Engineer: The target is a NERD domain-containing protein from Rossellomorea.

Target sequence: MQTEAILRRLQPPDHPKRPIIEKDLKKRRAGYNGEKAVDYHLSFLTDKKYMIFNDLKLPLAPDYFQIDSLIVTPHYSLPIEIKNIAGTLTIDPEFNQLSKHYHGIETGYPDPITQAKRQMLFLQKWFYNNKLPCPPIEFLVVFSNPSTILRMADGHRLIFPYDKMIHAQNLVSEISKLNAKYNGEENEIIDLK

Starting minibinder: MSEFEREQRGLALQAVEGLDDPELVERALAIVFAAMDTNAADVTYTVTSESGERVTMRFEADR

Predicted structure:
């Protein structure tokens, strides 16, 4: 079989772990934490052939890198950084800072775009090191807390890369845009019909 | 190849069953094997099958 031929070409793991495959239809119920909320929204992509890896750690010698959620499609790969932060978040591009205001307390966070871009670059290198064709790699930063307010600092516009910071409820729409970007046929098909 | 390795390959083949894009299959299997090497504790992967059923794959430490 073609799948077994592919499997024979891959390097076996040095320190294998036993996989356990579970079918869990109850996963369609909405999650209450950040990863479960994202999983809920992703369940609406069932008409596409995707693989979704959660809490993925990949080797990049001498270290590792971690991706909160990775969507793998035939046409692109999508690492997703998930933030579950309540309150008002102000993005300040001039200081590469995300500040949170919540219950009268202001807290600074590193810019999640920088984190997401770093993980995108590590994934590209991982494909190269494993002698795999590297697909286009996109990224998103997804805010999973429904109470979060996203705000740009005064005088700044919501343009790339900050348009990649989205609420979880917009995840399917953003993935649909990515699918359209990499499909290449939708306008021509519409015209012919 | 050991019986343990054969079992792991069989379970990995089951996880990608129904996918018909060979590049997707190769990426997915390569990621699965890399994750087996790098996770010190149990890790859970969720895959969406061609039928739309959500299937959870997780890995345990050997022993």

Analyst: Every structure and outcome here is computed, and none rests on a binding measurement.

Engineer: The first mutant changes the binder's A to F at position 40 and E to A at position 60, both in loops. A40 makes a backbone hydrogen bond to target K17, while E60 pairs with the backbone of target R18 and touches I20.

Analyst: The calculation shows no real change, so neither is kept. F40 lies against target K57 and A60 only grazes I20, so new and lost contacts may cancel.

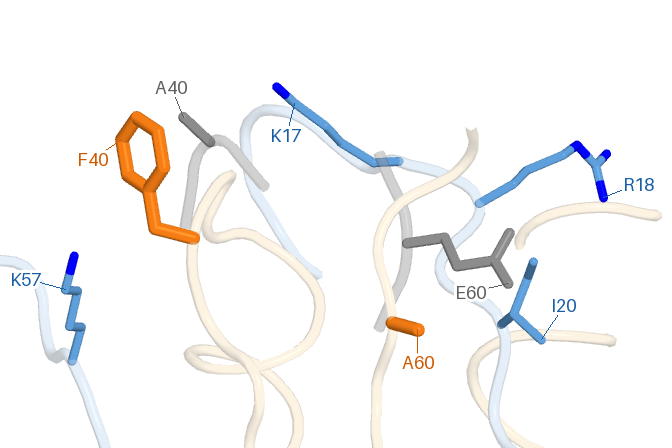
A40F and E60A near target K17, R18, I20 and K57, with old side chains gray, new ones orange and target residues blue. Throughout, dashed lines are the polar contacts of just the one model drawn; only those that persist from model to model count as bonds in the text.

Engineer: What about V to W at position 16 with D to M at position 20? V16, in the first helix, rests on target M51, and loop residue D20 brushes target K49.

Analyst: That mutant is expected to be a weaker binder, with no reliable placement on the target. Tryptophan may crowd M51, but either replacement could be responsible.

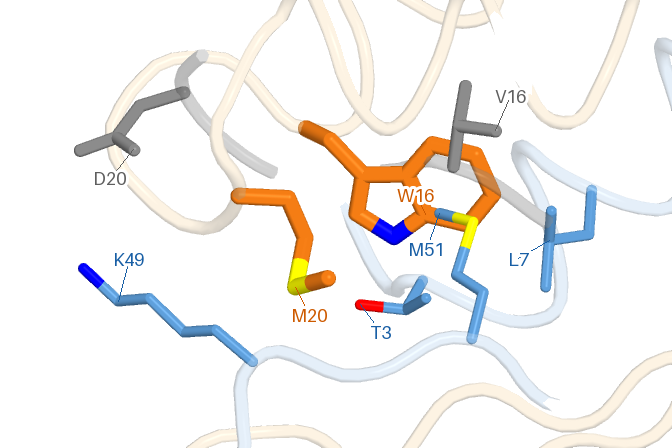
V16W and D20M with target T3, L7, K49 and M51.

Engineer: And G to A at position 10, a first-helix site with no lasting target contact?

Analyst: The prediction is essentially unchanged, and glycine stays. Alanine generally suits helices, but it makes no consistent contact here either.

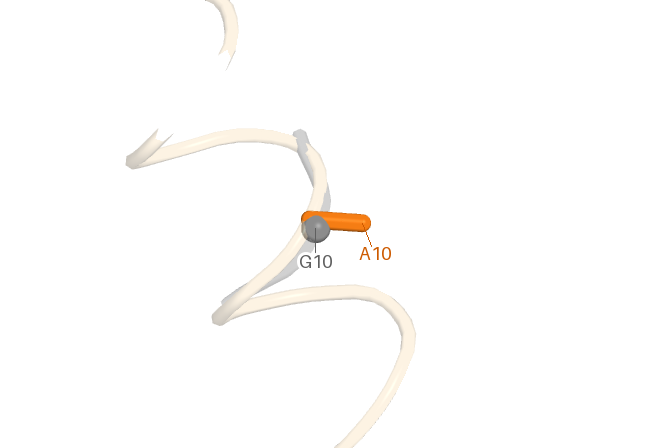
G10A, with no target residue close enough to draw.

Engineer: Take L to I at position 29 with R to Y at position 54. L29, in the second helix, touches target L7 and L10, and R54, on the second strand, forms a salt bridge with target D39.

Analyst: The pair is disfavored by the calculation, and no dependable pose emerges. Tyrosine gives up the charge, and branched isoleucine suits helices less well, so both are suspects.

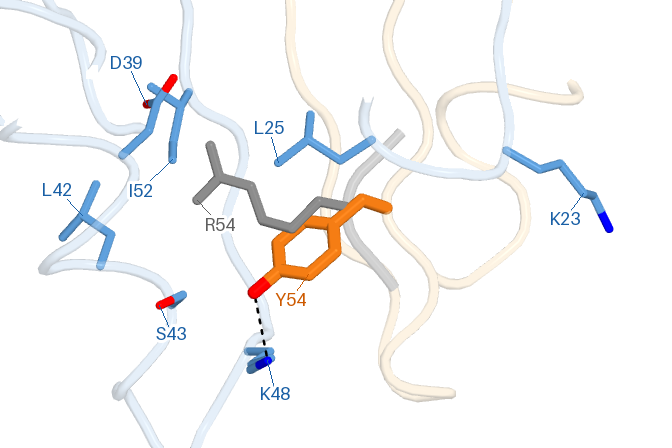
R54Y amid target residues including D39, L42 and S43.

Engineer: How about L to I at position 13? This first-helix leucine contacts target T3 and L7.

Analyst: It is computed to be neutral and is not kept. I13 has no stable target contact, which suggests the leucine's contacts contribute little.

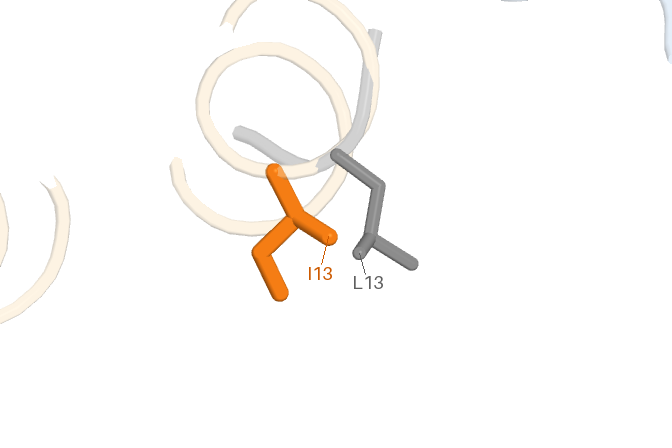
L13I, with the old binder laid onto the new pose and no target residue near enough to draw.

Engineer: Next is E to D at position 26, in the second helix, where E26 leans on target I6 and L132.

Analyst: Predicted binding stays about level, and glutamate remains. The shorter aspartate loses those contacts, the pose moves, and the first helix lets go of target P16. These contacts seem dispensable.

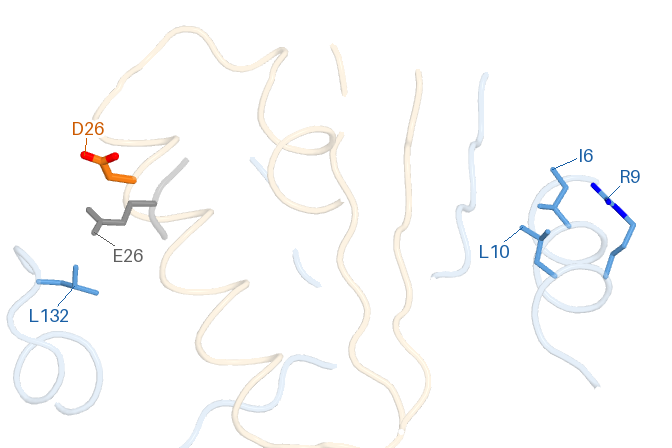
E26D with target I6, R9, L10 and L132.

Engineer: What does I to W at position 31 do? I31, in the second helix, sits against target F53, L56 and W126.

Analyst: It brings a large predicted loss, with no trustworthy pose. This hydrophobic pocket probably lacks room for tryptophan's fused rings.

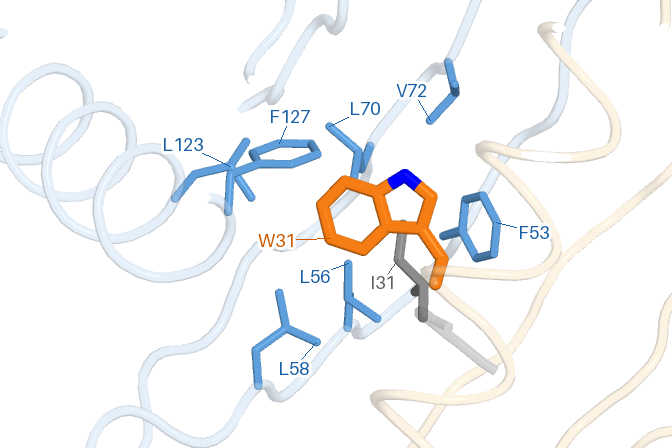
I31W among target residues including F53, L56, L58 and F127.

Engineer: Consider A to S at position 34 with Y to L at position 45. A34, in the second helix, touches target P59 and W126, and Y45, on the first strand, touches target F53.

Analyst: This mutant is expected to be a stronger binder and becomes the parent sequence. S34 hydrogen-bonds to W126, while the binder's L45 reaches target M51 as well as F53. Leucine may fit that nonpolar surface better, though this mutant cannot separate the two effects.

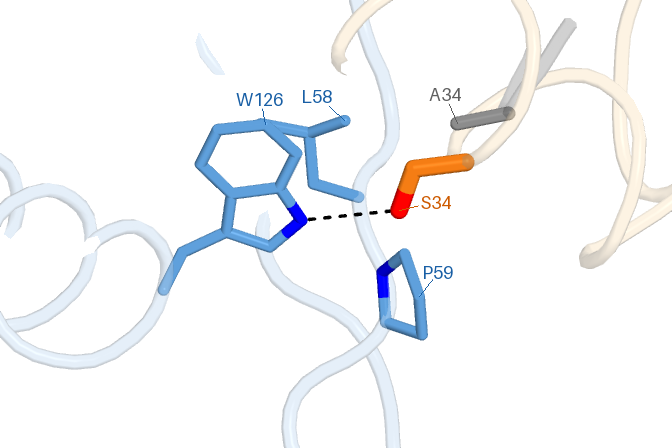
A34S beside target L58, P59 and W126.

Engineer: Now F to V at position 4 with I to A at position 31. F4, in the first helix, contacts target P16 and K17, and I31 still meets target F53, L56 and W126.

Analyst: The pair is computed to be strongly unfavorable, leaving the placement uncertain. Alanine would underfill the pocket that tryptophan seems to overfill, though the replacement of F4 may contribute.

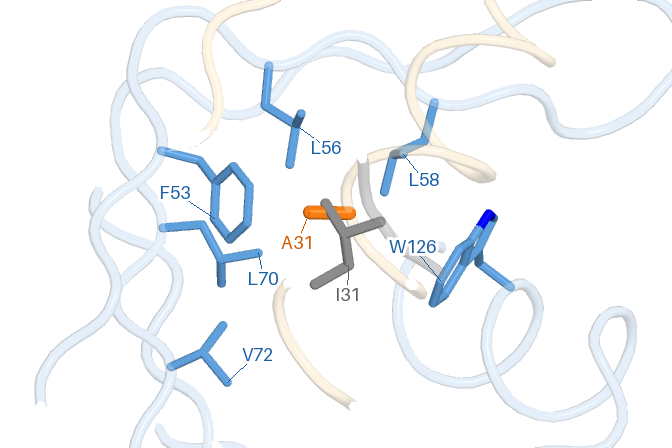
I31A laid onto the earlier pose, with target F53, L56, L58, L70, V72 and W126.

Engineer: And V to P at position 32, where the second helix rests on target F53?

Analyst: The calculation heavily disfavors it and finds no convincing pose. Proline lacks the backbone NH that a helix needs, so it likely distorts this segment.

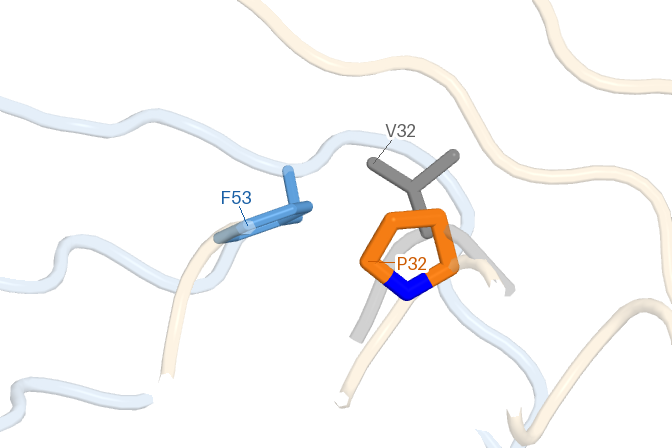
V32P next to target F53.

Engineer: What about R to G at position 27? This second-helix arginine hydrogen-bonds to the backbone of target T73 and lies along F127 and P135.

Analyst: That mutant is expected to be a much weaker binder. The pose shifts, and G27 holds no regular contact. Arginine probably serves through both its polar tip and its long nonpolar stem, and glycine may also loosen the helix.

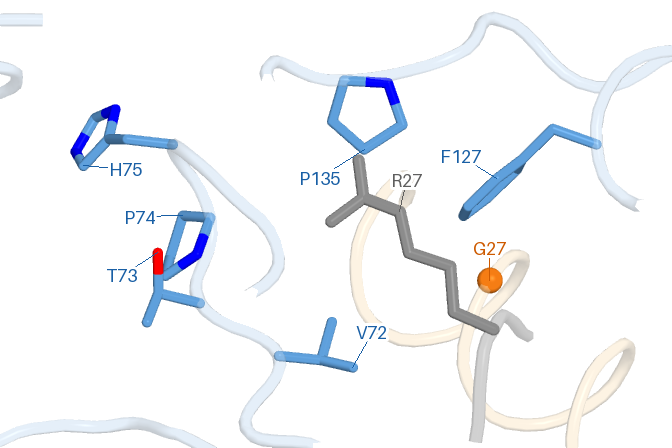
R27G with target residues including T73, F127 and P135.

Engineer: Take V to A at position 32 with T to I at position 38, both in the second helix. V32 touches target F53, and T38 touches target L58 and P59.

Analyst: This is a large predicted gain, giving a new parent sequence. In a shifted pose, A32 retains F53, and I38 extends across target K57, L58, P59 and Y64. Binder A28 also reaches F53, and binder T44 hydrogen-bonds to target N54. Isoleucine plausibly covers its patch better while helix-friendly alanine lets the binder settle, but neither is isolated.

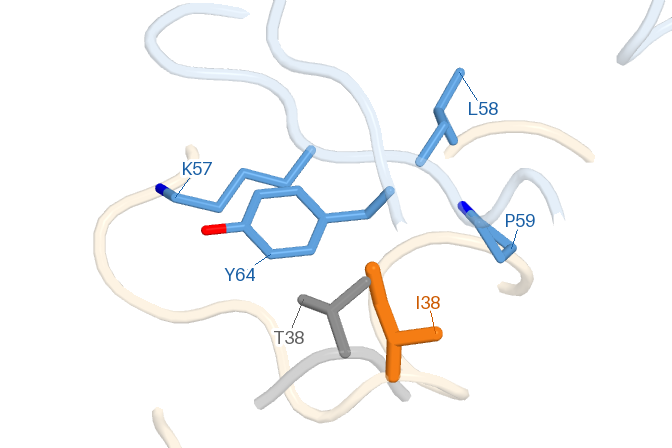
T38I with target K57, L58, P59 and Y64.

Engineer: How about T to V at position 48, on the first strand? T48 only skims the target's L45, T46, D47, K48 and Y50.

Analyst: It is favored by the calculation and joins the parent sequence. The pose adjusts, and V48 contacts target Y50 and pairs with its backbone. Binder E50 pairs with the backbone of target D47, and binder R54 hydrogen-bonds to that of target S43. Swapping a hydroxyl for a methyl probably suits the tyrosine ring and helps extend the strand pairing.

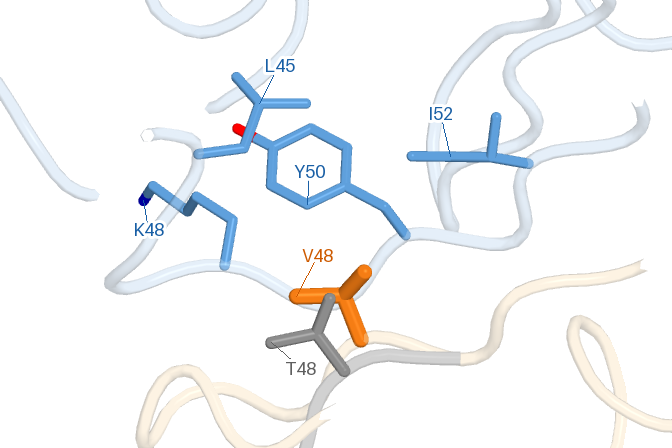
T48V with target L45, K48, Y50 and I52, the old binder laid onto the new pose.

Engineer: And A to E at position 41, a loop residue just within reach of target K57?

Analyst: The result is a large predicted loss. E41 lands near target D55, and the displaced binder loses its contact from V43 to target L56 and its hydrogen bond from T44 to target N54. Repulsion between the negative charges is the likely cause.

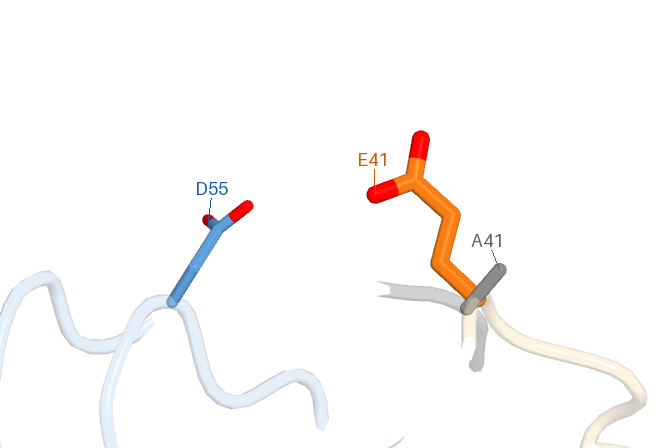
A41E near target D55.

Engineer: What about S back to A at position 34? S34 touches and hydrogen-bonds to target W126.

Analyst: Predicted binding hardly changes, so serine stays. The pose shifts, and A34 rests on target P59 and W126. The hydrogen bond looks optional, hinting that leucine at position 45 drove the earlier gain, although the surroundings have since changed.

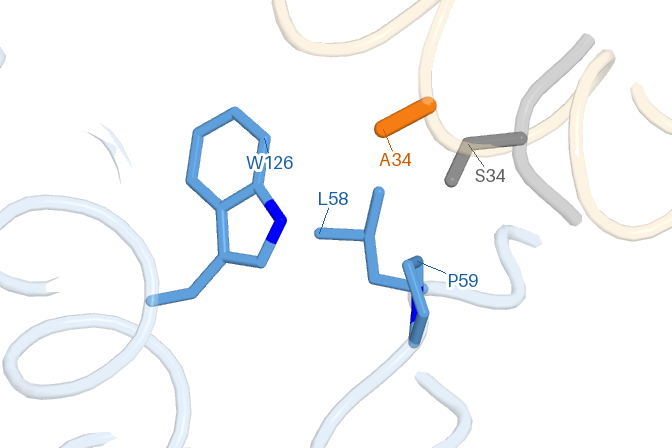
S34A with target L58, P59 and W126.

Engineer: Which design comes out best overall?

Analyst: The current parent sequence, with A32, S34, I38, L45 and V48. It is expected to be a much stronger binder than the start, and its interface is modelled with confidence.

Final sequence: MSEFEREQRGLALQAVEGLDDPELVERALAIAFSAMDINAADVTLTVVSESGERVTMRFEADR

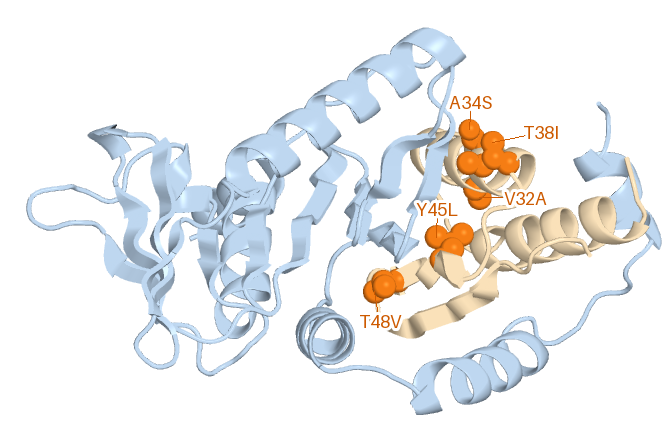
The final complex, with the target pale blue, the binder pale orange and side chains that differ from the start as orange spheres.

Engineer: What does this target want from a binder?

Analyst: The predictions favor a helix and a strand sharing the hydrophobic surface around target M51 and F53. On the helix, they favor a midsized aliphatic residue at 31 against target F53, L56, L58 and W126, and arginine at 27 reaching the backbone of target T73. Alanine at 32 and isoleucine at 38 are favored as a pair, and either serine or alanine serves at 34.

The strand should pair with the backbone of target Y50, I52 and N54, with valine at 48 and probably leucine at 45. Positions 10, 13 and 26 appear tolerant of conservative replacements. The predictions argue against tryptophan, and probably alanine, at 31, proline at 32, glycine at 27, and a negative charge at 41 beside target D55.